# Side-chain requirements of a nanobody directed at a head-to-tail stopper

The target, a head-to-tail stopper protein, had the sequence: MDPLKGFWTRKIRVRRLLGTGPYGDRHVDETAAETVLCRLKHENRLVRDSAGEEVVSRSRASMAATTPTIPTGSLVQVPGETAWRKVIAEDRHVGGFDHSPDYYSIELT

The starting nanobody (VHH) had the sequence: QLQLVESGGGLVQAGGSMRLSCAASRNIRFLNMGWHRQAPGKQRELVAKIVVDKTKFADSVKGRFTISRDNTKNTVYLQMNSLKVEDTAVYYCAALSDVSGQTYWGQGTQVTVSS

This is the structural model for those sequences.
Amino acid sequence: MDPLKGFWTRKIRVRRLLGTGPYGDRHVDETAAETVLCRLKHENRLVRDSAGEEVVSRSRASMAATTPTIPTGSLVQVPGETAWRKVIAEDRHVGGFDHSPDYYSIELT
Amino acid sequence: QLQLVESGGGLVQAGGSMRLSCAASRNIRFLNMGWHRQAPGKQRELVAKIVVDKTKFADSVKGRFTISRDNTKNTVYLQMNSLKVEDTAVYYCAALSDVSGQTYWGQGTQVTVSS
């Protein structure tokens, strides 16, 4: 049983980064955006991005540990907002041996 | 419904190696998969798990066991090296369903390590 199943009560829309180029990033089209169940926390945090630079995360979304990877640079729309926020960090948390739960998290601008 | 079938168990001398296989009845790429074991008179314990691209191991097997997945064959493997008598147990493959929260178990495969 996923011990965190009851925590996934919010919905976000996800447009995964497909590639980068000279004319900017390419993402999954908005009409094909994926809805993902998650827990949202809106709290400013200093996090390190994939390059090791400190950046400010304004929100964290946690979701099922088996969620297909949402790469940094992907776009996420949180409930109640029309703007698309950028994923600045992601981490897959695997516990179970120290009683820590399994989950997947992303940090958003 | 997900079905799991373990194979590869048997008798092996201490210091030996053995690979267990767990064939799944459907795609396992994004399933939370693991191996548990239960020695006689003991509780079932988790020994290895794999979630997408991350793996974890119990301290008692770390450095000796590895876990891998072949998504084209819907199969999870447990490679057991440097086996010890205390590794003797029935080994069970398990999968956690994201949707139901239900754990699916195979019927188990016996591993016996002789001195």

Residues were numbered sequentially along each chain, without an antibody numbering scheme. Every structure was computed, and every effect came from a prediction of interface quality rather than a measurement.

The site comprised the target's strand at D91–H93, the following loop at V94–F97, D102, a loop around A65 and T66, and the N-terminus. The nanobody's CDR2 lay across the middle, with framework residues beside target F97, CDR1 beside D102 and P68, and CDR3 near the N-terminus. Each candidate was compared with its parent, the best design up to that point, and all replacements were in the binder.

## CDR2 and its neighbours at the centre of the site

The first candidate combined N32S in CDR1 with V51T in CDR2. N32 had donated a hydrogen bond to target D102, while V51 had rested against A65, T66 and V94. The pair was predicted to be severely damaging, and no reliable complex emerged. Serine may have been too short to reach D102, and threonine put a hydroxyl in place of a packing methyl group, but the effects could not be separated.

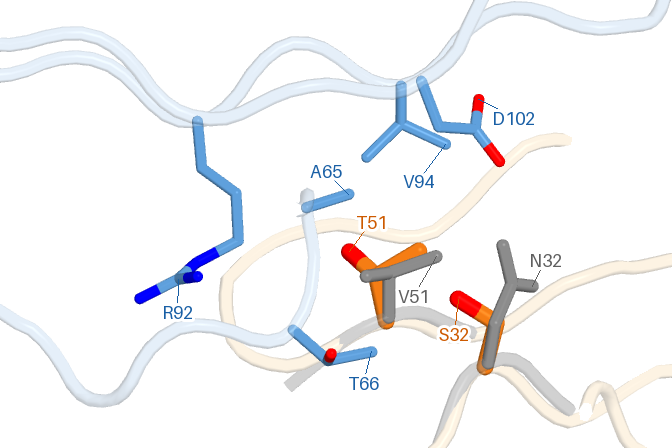
V51T and N32S laid onto the parent's pose near target A65, T66, V94 and D102, with old side chains in gray, new ones in orange and target residues in blue. Each close-up shows one of several predicted models, with close polar atoms joined by dashes; a bond that most other predictions lack is treated as absent in the text.

V51D and V52Q replaced the same valine and its neighbour, which had touched target T66 and R92. The prediction was again strongly damaging, with the binder's placement uncertain. Burying a carboxylate beside target A65 and V94 would plausibly be costly, although the glutamine may have contributed.

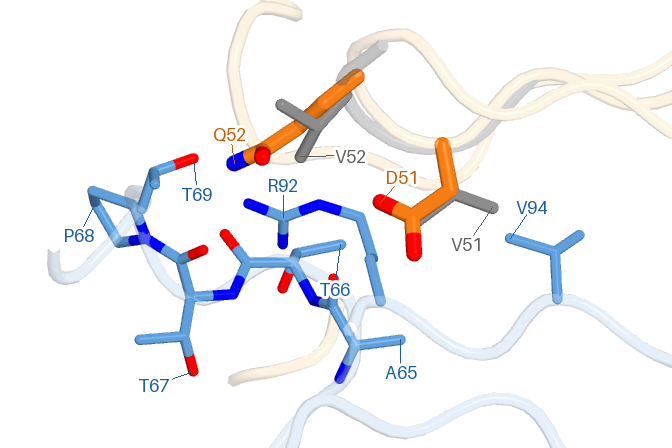
V51D and V52Q superimposed on the parent near target A65, T66, R92 and V94.

Next, V51A shortened the side chain facing target A65, T66 and V94, while S100M changed a CDR3 residue whose backbone had bonded to target K5. Together they were predicted to be highly damaging. No dependable pose remained, so a gap left by alanine was only one possible explanation.

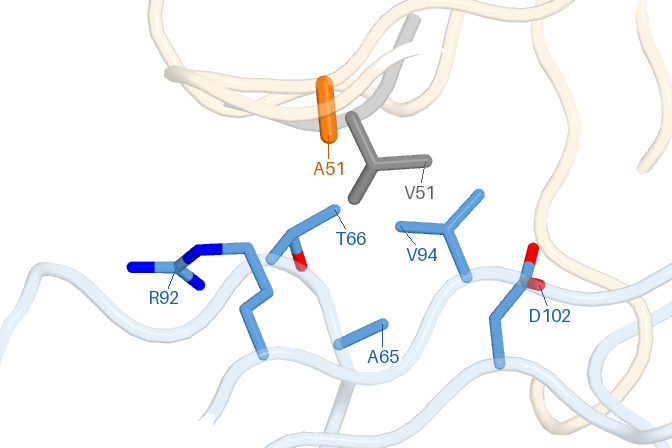
V51A in the parent's pose among target A65, T66, R92 and V94.

N32F with V51P revisited the hydrogen bond to target D102 and the packing against A65, T66 and V94. This candidate was also computed to be severely damaging and could not be placed with confidence. Phenylalanine cannot supply the amide's hydrogen bond, and proline may have distorted the CDR2 backbone.

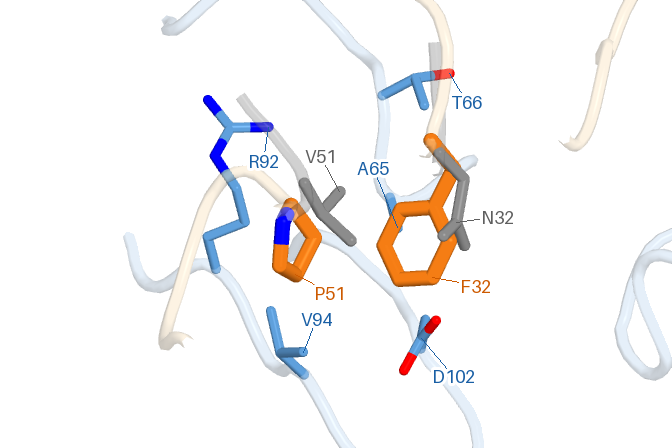
V51P and N32F overlaid on the parent near target A65, T66, V94 and D102.

K54D reversed the charge of a CDR2 lysine lying against target R92 and V94, and D98Y replaced a CDR3 aspartate that had touched and hydrogen-bonded to T66. The predicted effect was very damaging, leaving no trustworthy contacts to inspect. Loss of the lysine's long aliphatic stem or crowding by tyrosine could each have been responsible.

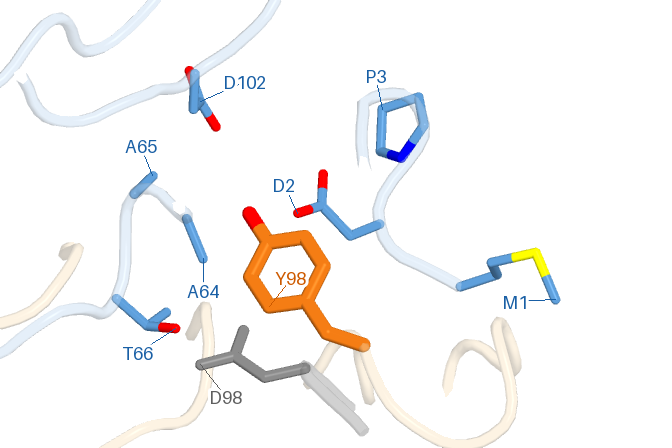
D98Y with target M1, D2, A65 and T66.

K49V and K56V exchanged two other CDR2 lysines. K49 had formed a salt bridge with target D102 and lain along V94 and F97, while K56 had touched V94. The combination was predicted to be strongly damaging, and the binding mode became uncertain. Valine, though hydrophobic, probably lacked the reach of lysine and could not pair with a carboxylate.

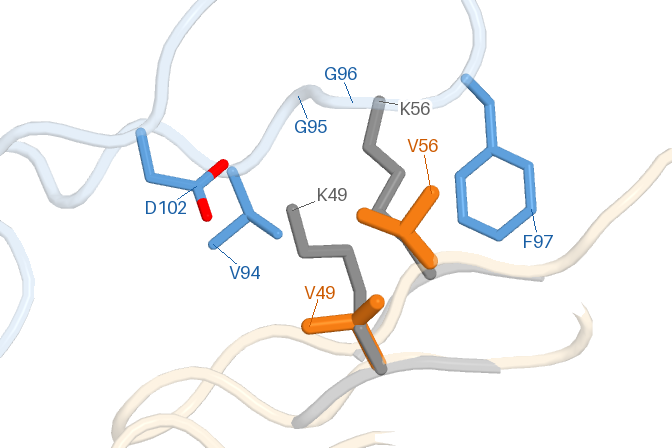
K49V and K56V laid onto the parent's pose beside target V94–F97 and D102.

## The flanks near target P68 and the N-terminus

V52Y enlarged the residue touching target T66 and R92, and V99Q altered a CDR3 residue whose backbone had bonded to K5. The pair was predicted to be tolerated, without a clear gain, so the parent was retained. Y52 lay against target P68 and R92, Q99 kept the backbone bond, and binder K56 gained contact with G95. Position 52 apparently had room for a ring, and the bond at 99 did not require valine.

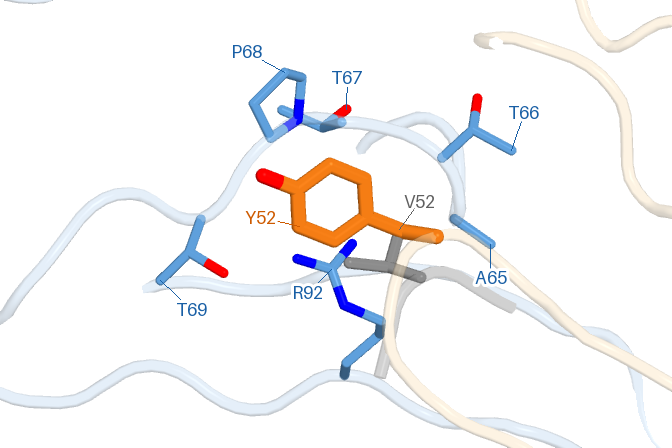
V52Y beside target T66, P68 and R92.

F30W in CDR1 was paired with L96Y in CDR3. F30 had leaned on target P68, and L96 on M1 and D2. This candidate was predicted to be advantageous and became the parent. W30 stayed on P68, whereas Y96 only grazed M1. Binder V51 gained contact with target R92 and binder K54 formed a salt bridge with D91, while V99 lost its bond to target K5. A small shift of the whole binder may explain the benefit, which could not be assigned to either replacement.

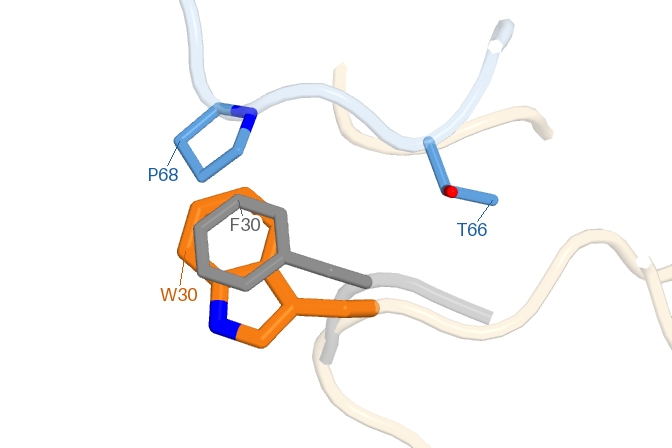
F30W beside target T66 and P68.

R29G removed a CDR1 side chain that had made no persistent contact with the target. The prediction was advantageous, and the glycine was carried forward. G29 made no steady contact either, but binder K49 regained its packing against target F97 and binder W30 left P68. Glycine may have let the loop relax, although the contacts did not explain the gain.

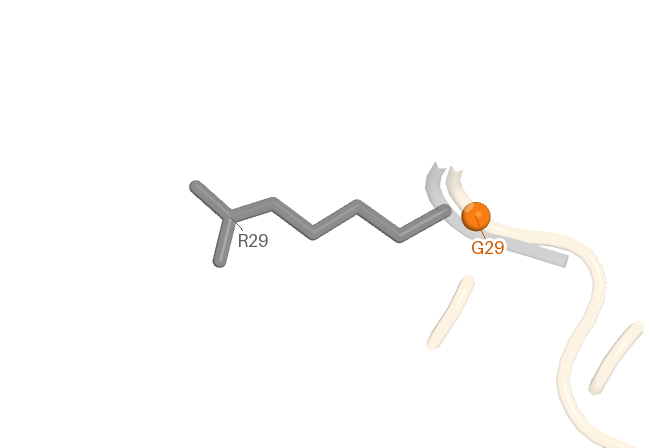
R29G, with no target residue close enough to be drawn.

G101A added a methyl group to a CDR3 position that only brushed target M1 and D2 in this parent. It was predicted to be tolerated but neutral, and was not retained. A101 settled against M1, a contact that apparently added little.

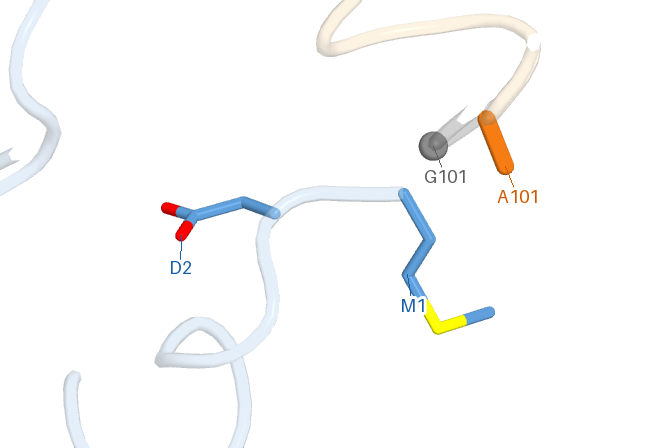
G101A beside target M1 and D2.

## The polar contacts and CDR3

D53G removed the CDR2 aspartate paired with target R92, and S100D replaced a serine whose backbone now bonded to that of target M1. The two were predicted to be severely damaging. G53 had no stable partner, and D100 scarcely reached M1. The lost salt bridge, a looser CDR2 turn or a new negative charge near target D2 might each have mattered.

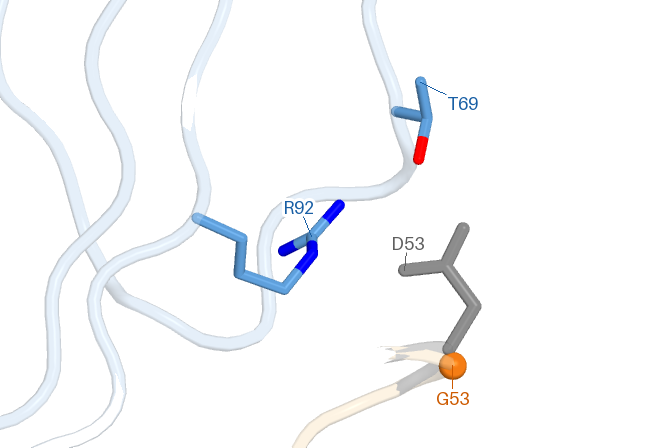
D53G near target T69 and R92.

N32E changed the hydrogen-bond partner of target D102, and S97E changed a CDR3 serine with no consistent target contact. The computed outcome was highly damaging, with no reliable arrangement of the chains. Repulsion between E32 and target D102 was a likely cause, although E97 could also have disturbed CDR3.

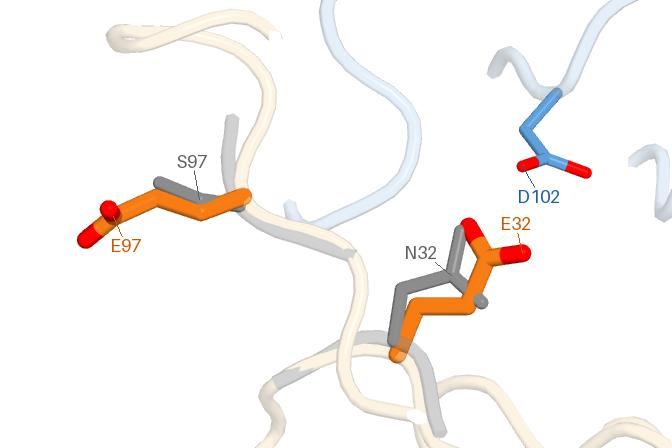
N32E and S97E superimposed on the parent near target D102.

D98I and S100V put branched hydrophobic residues into CDR3. D98 had hydrogen-bonded to target T66 and, backbone to backbone, to D2, while S100 had bonded to the backbone of M1. The pair was predicted to be damaging, though less so than the preceding candidate. I98 touched D2 and T66 without either bond, V100 lost steady contact, and binder S97 took over the bond to M1. Nonpolar packing seemed an incomplete substitute for the polar contacts.

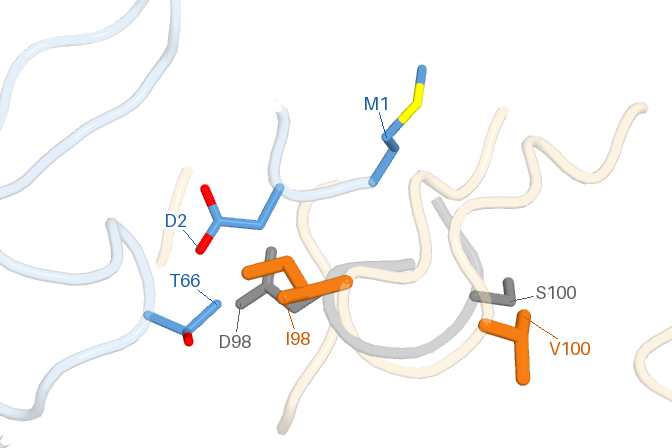
D98I and S100V beside target M1, D2 and T66.

D53G, at the salt bridge to target R92, was then combined with S97L, at a serine lacking a steady partner. This was predicted to be strongly damaging, and the complex was poorly defined. Both candidates containing G53 had thus fared badly, suggesting a role for the aspartate, although neither isolated it.

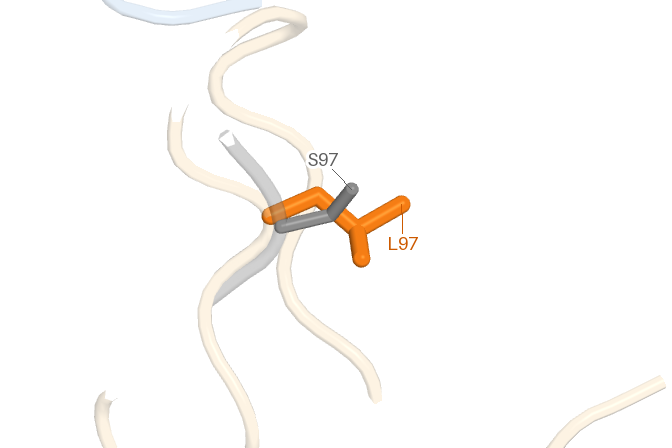
S97L in the parent's pose, with no target residue near enough to be drawn.

## The surface between target A65 and V94, and its rim

V51G removed the side chain then touching target A65, R92 and V94, while V52F enlarged the one against T66 and R92. The candidate was predicted to be very damaging and had no credible pose. Because tyrosine had been accommodated at 52, the emptied position 51 was the likelier cause.

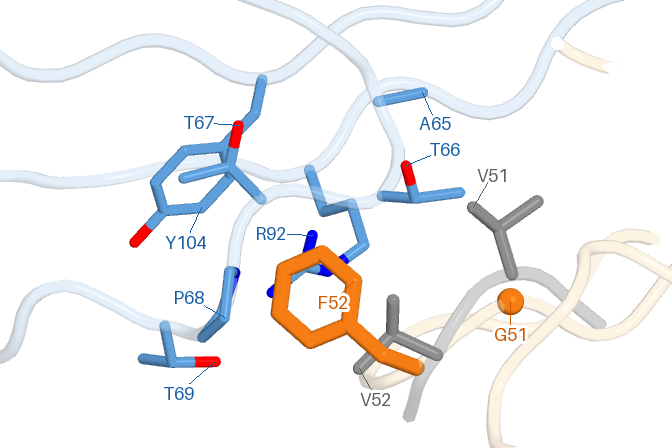
V52F and V51G overlaid on the parent near target A65, T66, P68 and R92.

V51I lengthened the valine facing target A65, R92 and V94, and came with G101A at the glycine that skimmed M1 and D2. The combination was predicted to be advantageous, and both replacements passed into the new parent. I51 kept the valine's contacts and also reached target T66 and D102, whereas A101 hardly met M1. Since G101A alone had been neutral, the gain probably came from isoleucine filling the space more completely.

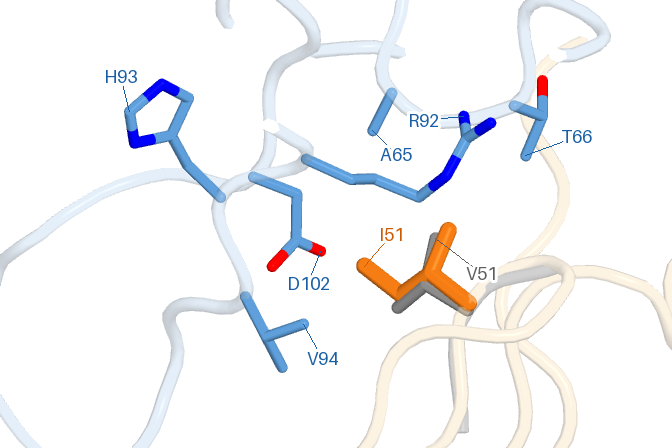
V51I among target A65, T66, R92, V94 and D102.

D98K reversed the charge of the residue that rested on and hydrogen-bonded to target T66. This single replacement was predicted to be severely damaging, leaving the pose unresolved. Lysine is longer than aspartate and its charged amine cannot accept a hydrogen bond, so it probably suited this position poorly.

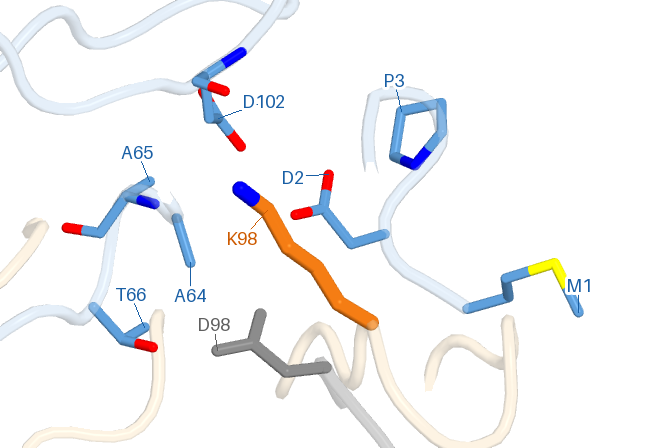
D98K laid onto the parent's pose near target M1, D2, T66 and D102.

I51L moved the branch point of the side chain touching target A65, T66, R92, V94 and D102, and F57S removed a CDR2 ring in marginal contact with target F97. The prediction was strongly damaging. L51 no longer touched T66, and S57 remained marginal. Binder L31 also lost contact with target T66, and binder D98 exchanged its hydrogen bond to T66 for one to the backbone of M1. Leucine may have fitted less well, or losing F57 may have unsettled the nanobody itself.

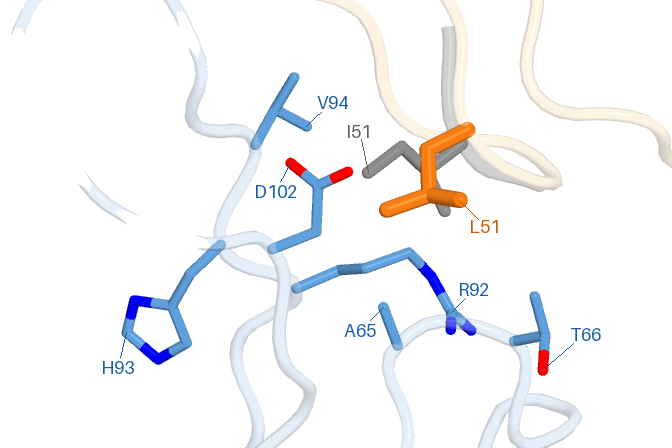
I51L among target A65, T66, R92, V94 and D102.

S100T added a methyl group to a serine that had no lasting target contact in this parent. It was predicted to be tolerated, with essentially no change, and the parent was kept. T100 only brushed target M1, consistent with a peripheral position.

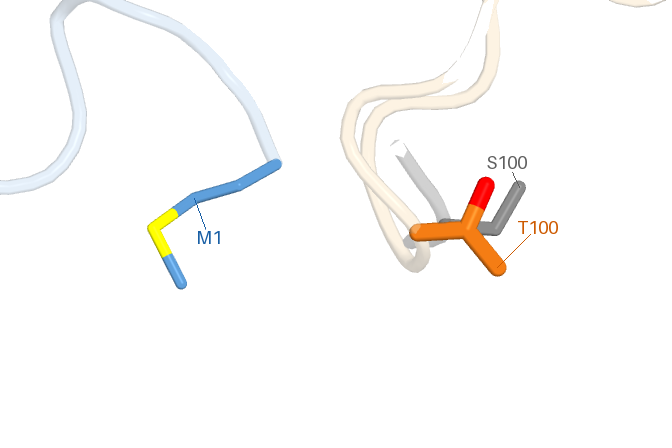
S100T near target M1.

## The interface as a whole

The best design carried R29G, F30W, V51I, L96Y and G101A. Its interface was modelled with confidence and was predicted to be far better than that of the starting nanobody.

Its sequence was: QLQLVESGGGLVQAGGSMRLSCAASRNIGWLNMGWHRQAPGKQRELVAKIIVDKTKFADSVKGRFTISRDNTKNTVYLQMNSLKVEDTAVYYCAAYSDVSAQTYWGQGTQVTVSS

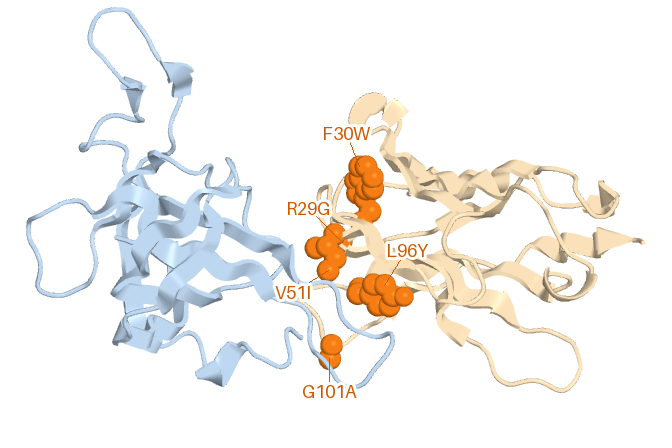
The final complex, with the target in pale blue, the binder in pale orange and the side chains that differ from the start as orange spheres.

The predictions favored a branched hydrophobic residue at binder position 51, preferably isoleucine, set among target A65, T66, R92, V94 and D102. Around it they favored lysines that combined packing with polar bonds: K49 paired with target D102, K54 paired with D91, and K56 bonded to the backbone of V94. Binder N32 offered a neutral hydrogen-bond donor to target D102, and binder D98 a short acceptor to T66. The binder's nonpolar L31 and V52 also met target T66, while its L46 and A58 covered F97. Glycine was preferred to arginine at 29, and W30 and Y96 were favored as a pair. Keeping D53 appeared prudent, although its salt bridge was not among the final contacts.

Some variation was tolerated at binder positions 52 and 99–101. The clearest single change to avoid was lysine at 98. On the less direct evidence of paired replacements, the predictions also disfavored small, polar or differently shaped residues at 51, replacement of N32, larger residues at 97 and loss of the CDR2 lysines.